# Designing a minibinder for a NIPSNAP domain-containing protein

Target, a NIPSNAP domain-containing protein: MIRALTLGLLLAATAASGFAAEPKNDQDKTKTEKDAKEECDCCDTGAIKVFELRTYYTNEGKLNALNARFRDHTNRLFKKHGITIVGFWTPQDKEKGKEDTLVYLISFPSREAAAASWKAFQADPEWHKARDESEKAGKIIKKVESIYLDPTDYSPIK

Starting binder: NLSYIIRLRAEMNTFLTELAEDPKQAAEFLADFAKFLEKMIAKHREQLAQAQAQGQQVNAQQLDKVDMDEDDQTEFEQLMNLYRYMVEKALRKR

The predicted pose of the binder on its target:
């Protein structure tokens, strides 16, 4: 049982390391109205969420364009598709990526909801338009990393 | 690497056919992954054609490399995340 799980997970890790010569391809809020207006059955119980930590590494000189795209388009589109934004951060230190790195945390009611939300977001013509417009002067993103997380019981954000 | 993605599809098909708790979810996933792979194959062919048109040398690494853009990387991450989740769920029930 553990061996079969390990085999599947190892293959997934190997898959991530095999992309486009990049060794890993896991490859970002304002709050959604859903956070502010959770009045569903899951909301009144403090339902367990899943979190996704995403890191974007930009091409040289493209961090401002990335920030503008989030501010002007992507945050609204995340909200439209049920992607709840927790926060956005940039590293403080240059050697840690101050000039080319954006880290952000989002949440979903479940892993199944996450899959559905991402599929809907990526199919949205408004996203395609925003992405294409933002990249008229060249591609913004070099690499995307992603990891799904459970909150610990002592986390202030659950 | 394209050859890795091709092998991964074969392994996913075998595993999900044998162990999936939800055959409908598994079939939908396998269709989505196949569609993603077709897109990567198409991009790979275009990248090689562009390199040849520019007179660039194509080596062993270039023969297997796919240049995944932002959306491709996100789509692959979500496919892998869903696959891993289905595996974990299937094994938890055992």
């Amino acid at each position: 049982m553990i061996r079969a799980l390990t085999l599947g997970l190892l293959l997934a890790a190997t898959a991530a390391s095999g992309f486009a010569a990049e060794p890993k391809n896991d490859q970002d809020k304002t709050k959604t109205e859903k956070d502010a207006k959770e009045e569903c059955d899951c909301c009144d119980t403090g339902a367990i969420k899943v979190f996704e930590l995403r890191t974007y590494y930009t091409n040289e000189g493209k961090l401002n364009a990335l920030n503008a795209r989030f501010r002007d388009h992507t945050n609204r589109l995340f909200k439209k598709h049920g992607i709840t934004i927790v926060g956005f951060w940039t590293p403080q230190d240059k050697e840690k990526g101050k000039e080319d790195t954006l880290v952000y945390l989002i949440s979903f009611p479940s892993r199944e909801a996450a899959a559905a939300s991402w599929k809907a977001f990526q199919a949205d013509p408004e996203w395609h338009k925003a992405r294409d417009e933002s990249e008229k002067a060249g591609k913004i993103i070099k690499k995307v990393e992603s990891i799904y997380l459970d909150p610990t019981d002592y986390s202030p954000i659950k | 690497n394209l050859s890795y993605i091709i092998r991964l599809r074969a392994e996913m098909n075998t595993f999900l056919t044998e162990l999936a708790e939800d055959p409908k979810q598994a079939a939908e996933f396998l269709a989505d992954f196949a569609k993603f792979l077709e897109k990567m194959i198409a991009k790979h062919r275009e990248q090689l054609a562009q390199a040849q048109a520019q007179g660039q040398q194509v080596n062993a690494q270039q023969l297997d490399k796919v240049d995944m853009d932002e959306d491709d990387q996100t789509e692959f991450e979500q496919l892998m995340n869903l696959y891993r989740y289905m595996v974990e769920k299937a094994l938890r029930k055992r």

All structures and effects on binding described here are computed predictions, not laboratory measurements.

## Step 1

Problem: Do the substitutions D69Y, E70R and Q73D help or hurt?

Solution: They are predicted to hurt badly, and the starting binder remains the working design. In it, loop residue Asp69 only grazes the target's Lys139. On binder helix 4, Glu70 forms a salt bridge with target Arg69, and Gln73 hydrogen-bonds to the target backbone at Lys142 and Val144. The variant has no reliable pose. Arginine at 70 may repel Arg69, and aspartate may be too short for Gln73's bonds, but their effects cannot be separated.

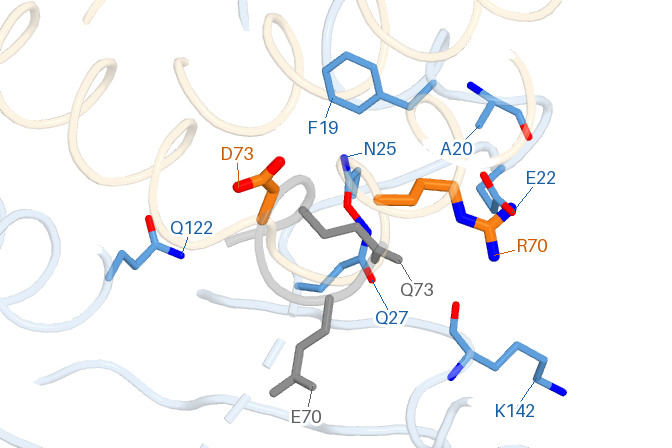
E70R and Q73D, laid onto the earlier pose, with old side chains gray, new ones orange and target residues, including Gln122 and Lys142, blue. Each close-up shows one of several predicted models, with close polar atoms joined by dashes; the description keeps to bonds found in a majority of the models.

## Step 2

Problem: How would you describe the impact of E28K and R94Q on binding?

Solution: Negligible, the prediction suggests, so neither is kept. Neither Glu28 on binder helix 2 nor the terminal Arg94 has a steady target contact. The new Lys28 sits near the target's like-charged Lys119, and binder Lys89 loses its salt bridge with target Glu112. Both look unfavorable, yet there is no clear net cost.

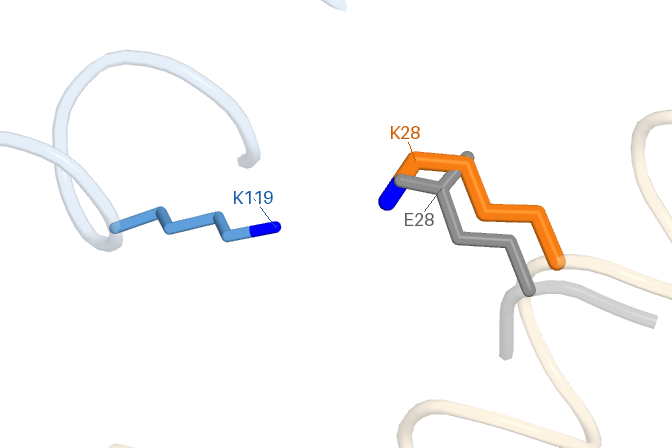
E28K with target Lys119.

## Step 3

Problem: Do N1Q and Y4R compromise recognition of the target?

Solution: No, predicted recognition improves, and both enter the working design. Binder position 1 makes no lasting contact before or after, and arginine on helix 1 gives up Tyr4's faint touch on target Leu11. The pose shifts, and binder Gln25 gains a hydrogen bond to target Glu112. The benefit may be indirect, since the substituted residues' own contacts do not explain it.

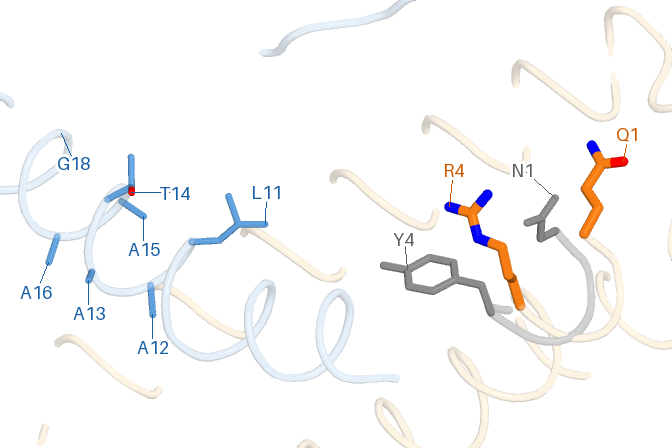
Y4R and N1Q with the target stretch from Leu11 to Ala16.

## Step 4

Problem: Could E70M, Q73P and K89Q give the binder a tighter hold on the target?

Solution: No, the predicted hold is far looser, and all are discarded. No dependable pose emerges. Methionine cannot reproduce Glu70's salt bridge with target Arg69. Proline lacks the amide with which Gln73 binds the target backbone, and it may also distort helix 4. Binder Lys89 only brushes target Glu112 in the working design, making it the least likely culprit.

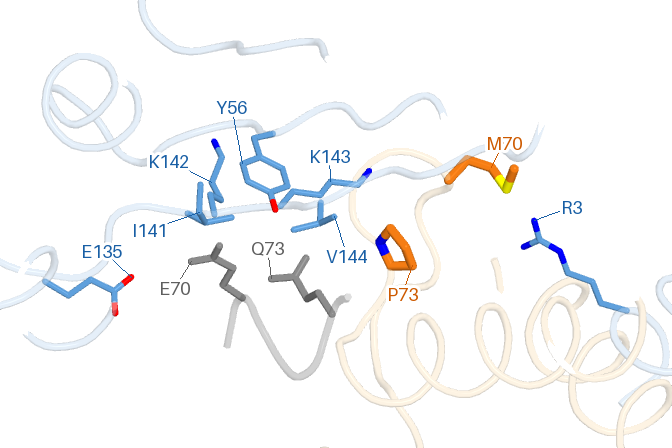
E70M and Q73P, laid onto the earlier pose, with target residues including Ile141, Lys142, Lys143 and Val144.

## Step 5

Problem: Do Q73D, Y85H and E88K, all on helix 4, help or hurt?

Solution: They hurt in the prediction and are dropped. Asp73 still rests on target Val144 but loses Gln73's backbone hydrogen bonds and its packing on Lys143. His85 preserves Tyr85's packing on target Arg111 and Glu112 and adds a hydrogen bond to Glu112, while binder Gln25 loses its own. Lys88 gives up Glu88's contact with target Phe19. Position 73 is a plausible cause, because a carboxylate cannot donate hydrogen bonds as an amide does.

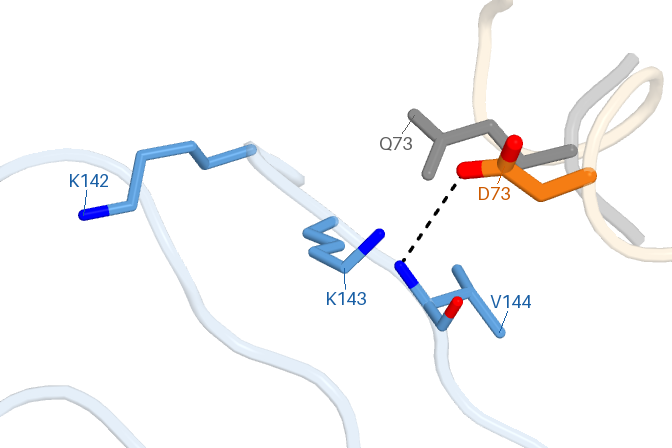
Q73D with target Lys142, Lys143 and Val144.

## Step 6

Problem: How would you describe the impact of E75I and Y85W on binding?

Solution: Negative, most likely, according to the prediction, so the working design stands. On helix 4, Ile75 settles against target Gln122, which Glu75 hardly reaches, and Trp85 lies on target Arg111 and Glu112 as tyrosine does. As the pose moves, however, binder Gln25 loses its bond to Glu112 and binder Glu77 leaves target Ser146. The added hydrophobic surface may come at the expense of fit elsewhere.

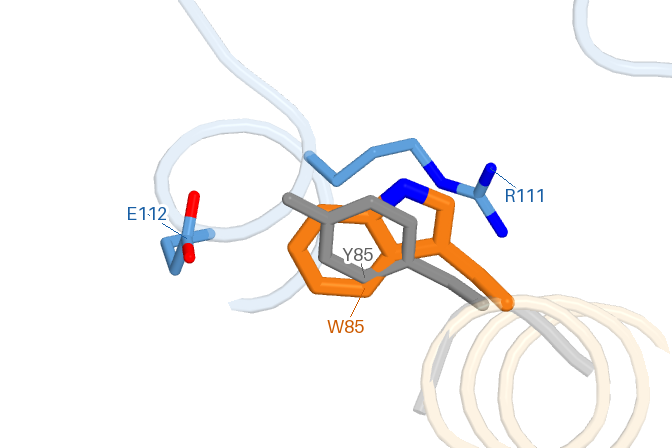
Y85W with target Arg111 and Glu112.

## Step 7

Problem: Do Q73E and E77S compromise recognition of the target?

Solution: Yes, predicted recognition is severely compromised, and neither is kept. Glu73 is nearly the shape of glutamine, yet it retains only the packing on target Val144 and loses the backbone hydrogen bonds. This suggests that the amide matters as well as the length. One helical turn away, the short Ser77 scarcely reaches target Ser146, against which Glu77 packs. Either loss could contribute.

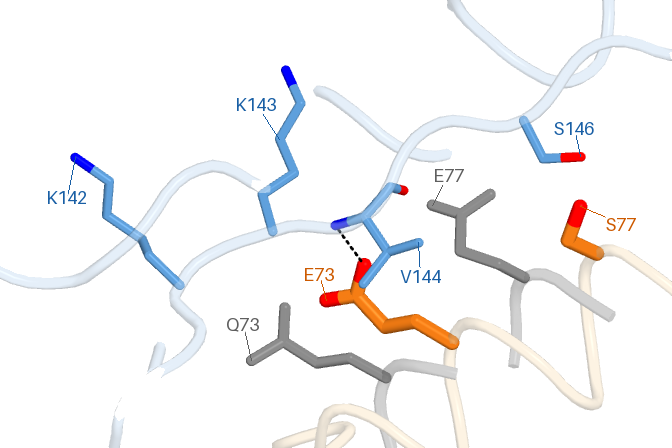
Q73E and E77S with target Lys142, Lys143, Val144 and Ser146.

## Step 8

Problem: Could Q25Y and R84M give the binder a tighter hold on the target?

Solution: No, the modelled hold stays similar, and the working design is unchanged. On helix 2, Tyr25 packs against target Glu112 in place of Gln25's hydrogen bond, perhaps an even trade. On helix 4, Met84 gives up only Arg84's marginal contact with target Leu11.

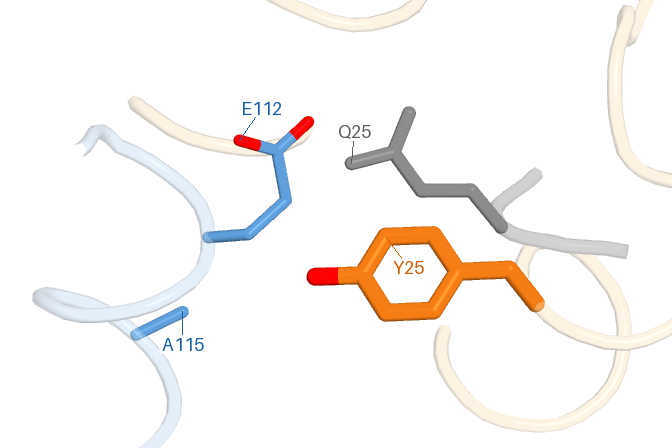
Q25Y with target Glu112 and Ala115.

## Step 9

Problem: Do R7V, Q25N and Q73W help or hurt?

Solution: They are expected to hurt, so none is carried forward. Position 7 on helix 1 has no stable target contact either way, and the shorter Asn25 loses the bond to target Glu112. Trp73 keeps the packing on target Lys143 and Val144 and the bond to the Lys142 backbone, but not the bond to Val144. An indole can donate a hydrogen bond but cannot accept one as glutamine can. Binder Asp32 also loses its salt bridge with target Lys119, while binder Asp67 gains one with target Lys139.

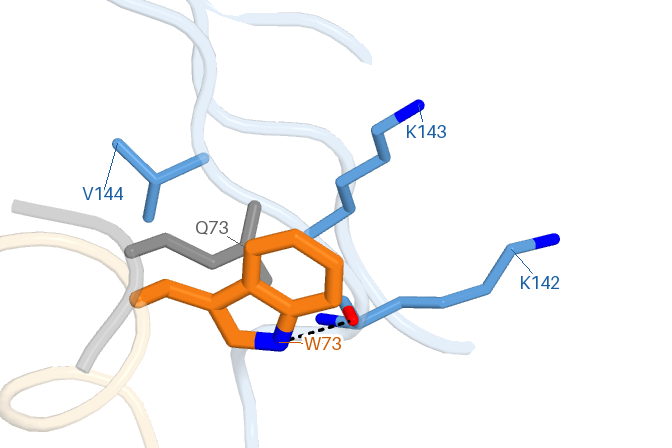
Q73W with target Lys142, Lys143 and Val144.

## Step 10

Problem: How would you describe the impact of E11M and E70S on binding?

Solution: Strongly negative in the model, and both are dropped. Position 11 on helix 1 never engages the target steadily. Ser70 still packs on target Ile141 and escapes the like charge of target Glu135, but forfeits the salt bridge with Arg69. Binder Glu77 shifts from target Ser146 toward Arg54 and the like-charged Glu52, and binder Gln73 slips off target Lys143. Arginine, methionine and serine at 70 all accompany large setbacks, suggesting that the negative charge matters, though none is tested alone.

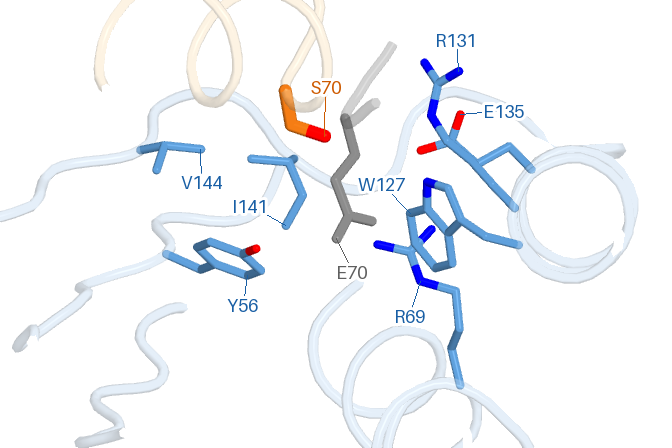
E70S with target residues including Arg69, Glu135 and Ile141.

## Step 11

Problem: Do K65E and N81H compromise recognition of the target?

Solution: No, recognition is predicted to improve, and both join the working design. Loop position 65 has no steady target contact in either form. On helix 4, Asn81 only packs on target Tyr148. His81 keeps that contact and adds a hydrogen bond to target Ser146 and a backbone hydrogen bond with Arg111. A polar ring seems suited to a site offering both aromatic and polar partners.

Elsewhere, binder Asp67 pairs with target Lys139, binder Tyr85 replaces Gln25 in bonding to target Glu112, and binder Thr74 stops packing on target Arg54. The gain cannot be assigned to histidine alone.

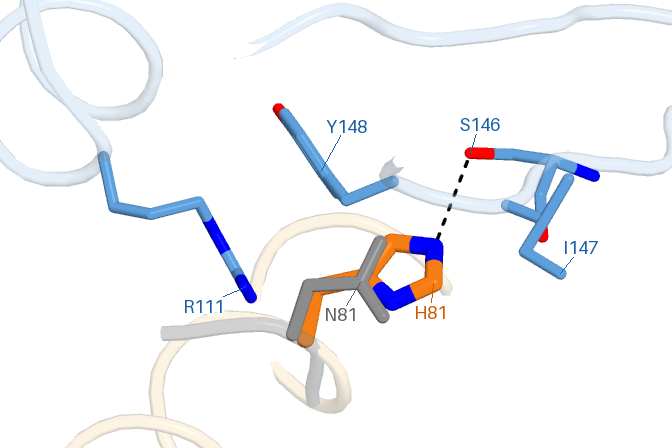
N81H with target Arg111, Ser146, Ile147 and Tyr148.

## Step 12

Problem: Could E77Q, Q78Y and K93E give the binder a tighter hold on the target?

Solution: Yes, a tighter hold is predicted, and the working design takes all three helix 4 substitutions. Glu77 hydrogen-bonds to the target backbone at Ser146, whereas Gln77 packs on that residue and bonds to Arg54 and the Val144 backbone. A neutral amide, both donor and acceptor, plausibly suits this mixed surface. Tyr78 exchanges Gln78's hydrogen bonds to target Glu52 and Tyr148 for broader packing along a target helix, on Ala115, Trp118 and Lys119. Position 93 makes no steady contact.

Binder Glu88 gains a salt bridge with target Arg111, and binder Thr74 packs on target Arg54 again. Binder His81 trades its backbone bond with Arg111 for packing, while the links from binder Asp67 to target Lys139 and from Gln73 to Lys142 disappear. The credit belongs to the set.

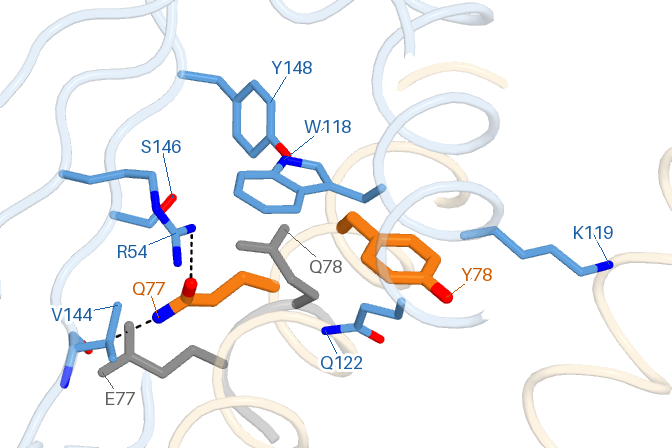
E77Q and Q78Y with target residues including Arg54, Trp118, Lys119, Val144 and Ser146.

## Step 13

Problem: Do E11Q, F15N and R92L help or hurt?

Solution: Neither, by prediction, and they are not adopted. Binder positions 11 and 15 on helix 1 and 92 on helix 4 have no lasting target contact before or after, which probably explains the tolerance.

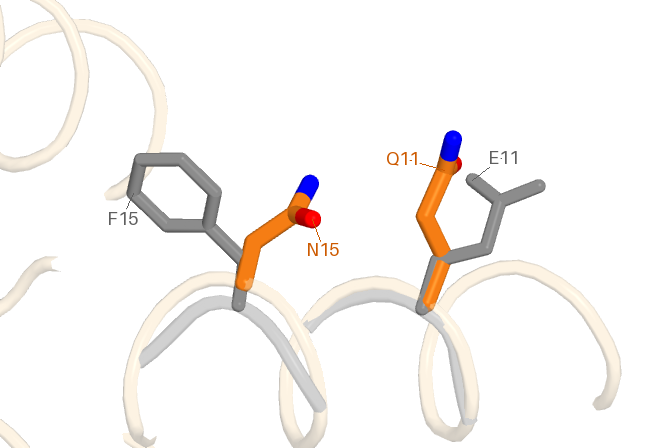
F15N and E11Q, with the old binder laid onto the new pose and no target residue close enough to draw.

## Step 14

Problem: How would you describe the impact of L8A, E93R and R94N on binding?

Solution: Most likely negligible in the model, so the working design stays. Leu8 on helix 1 and the binder's last two residues hold no steady contact with the target, nor do their replacements. Even a charge reversal at 93 appears tolerated in this combination.

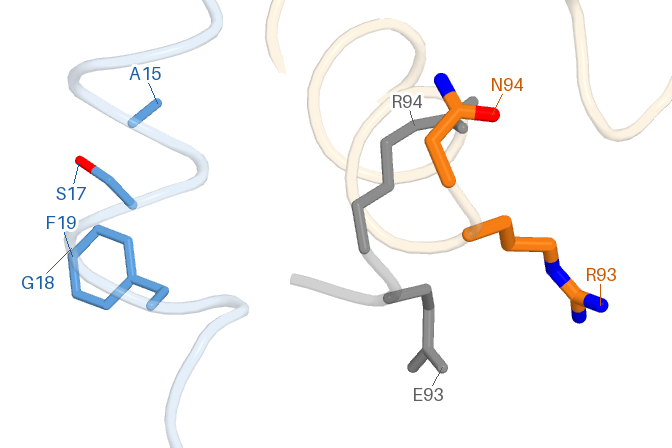
E93R and R94N with target Ala15, Ser17, Gly18 and Phe19.

## Step 15

Problem: Do L82M and R84E compromise recognition of the target?

Solution: No, predicted recognition is essentially unaffected, and neither is kept. On helix 4, Met82 retains Leu82's packing on target Ala115 and also reaches Glu112. Glu84 loses only Arg84's glancing contact with target Arg111. Either hydrophobic side chain seems adequate at 82.

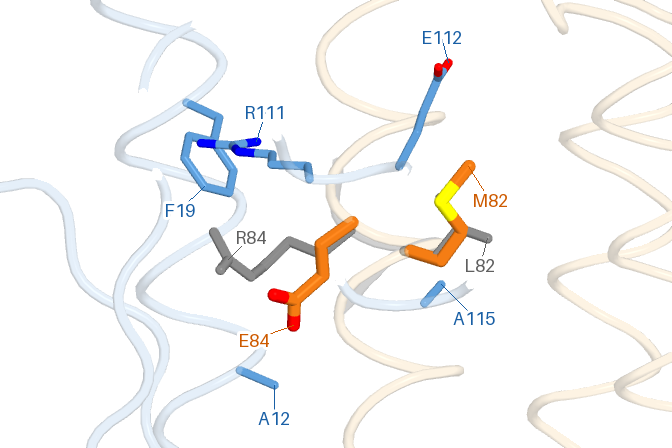
L82M and R84E, with the old binder laid onto the new pose, and target residues including Arg111, Glu112 and Ala115.

## Step 16

Problem: Could F15L and T74Q give the binder a tighter hold on the target?

Solution: No, the computed hold is much looser, and both are discarded. Position 15 again makes no steady contact. Thr74 on helix 4 hydrogen-bonds to target Arg54 and packs on Arg54 and Trp118, whereas Gln74 only skims these residues, Tyr56 and Gln122. The longer side chain probably fits poorly and displaces the helix. Binder residues 70, 71 and 73 gain contacts, but Gln77 stops packing on target Ser146, His81 stops packing on target Arg111, and Glu88 loses its salt bridge.

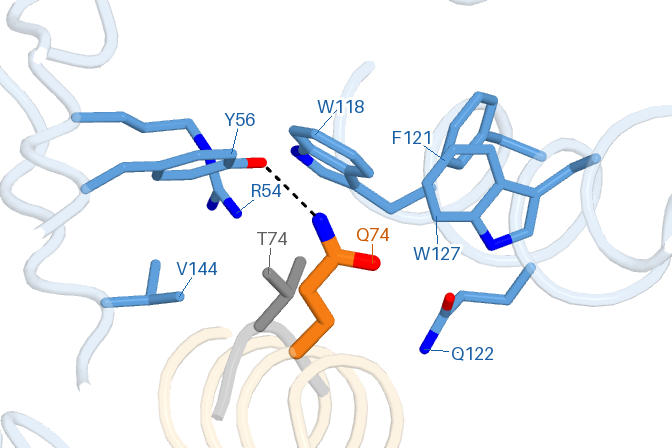
T74Q with target residues including Arg54, Tyr56, Trp118 and Gln122.

## Step 17

Problem: Do T14K, M80F and V87D help or hurt?

Solution: They are predicted to hurt, and the working design is retained. Thr14 on helix 1 and Met80 and Val87 on helix 4 have no steady target contacts, and of their replacements only Phe80 gains one, with target Leu10. The contacts do not explain the decline. Charge or bulk at these positions might disturb the binder's own fold.

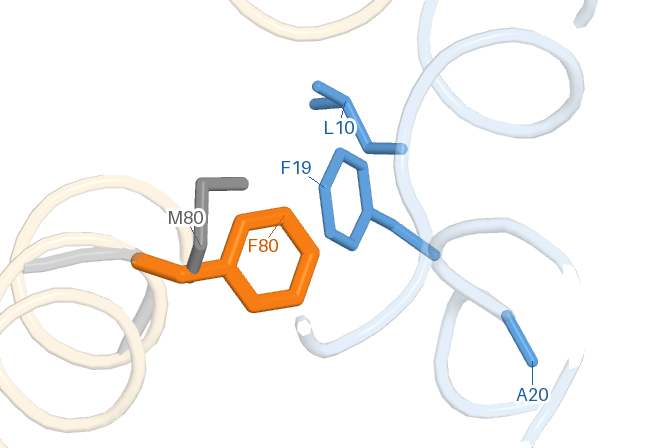
M80F, with the old binder laid onto the new pose, and target Leu10, Phe19 and Ala20.

## What the target wants

The best design comes from step 12 and carries N1Q, Y4R, K65E, E77Q, Q78Y, N81H and K93E. Its predicted binding is far better than the starting binder's, and its interface is modelled with confidence.

Final binder: QLSRIIRLRAEMNTFLTELAEDPKQAAEFLADFAKFLEKMIAKHREQLAQAQAQGQQVNAQQLDEVDMDEDDQTEFQYLMHLYRYMVEKALRER

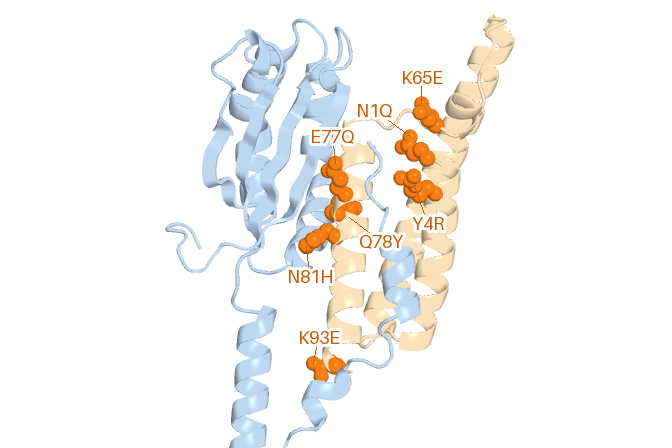
The final complex, with the target pale blue, the binder pale orange and side chains that differ from the start as orange spheres.

The predictions favor an interface carried by binder helix 4. At its start, they favor acidic Glu70 against target Arg69, and Asp71, never varied, against target Arg131 and Trp127. Next come an amide at 73 for the target's Val144 backbone, a compact threonine at 74 for Arg54 and Trp118, and another amide at 77 for Arg54 and Val144.

Farther along, they favor rings and hydrophobic packing: Tyr78 on the target's Ala115, Trp118 and Lys119, His81 on its Arg111 and Tyr148, leucine or methionine at 82 on Ala115, and Tyr85 on Arg111 and Glu112. Binder Glu88 and Lys89 complement the charges of that last pair. From helix 2, Asp32 pairs with target Lys119 and Gln25 bonds to target Glu112.

The predictions argue against removing the charge at 70, replacing Gln73, lengthening Thr74, or placing charge and bulk at noncontacting positions without regard for the fold. Since every step combines substitutions, these preferences remain inferences.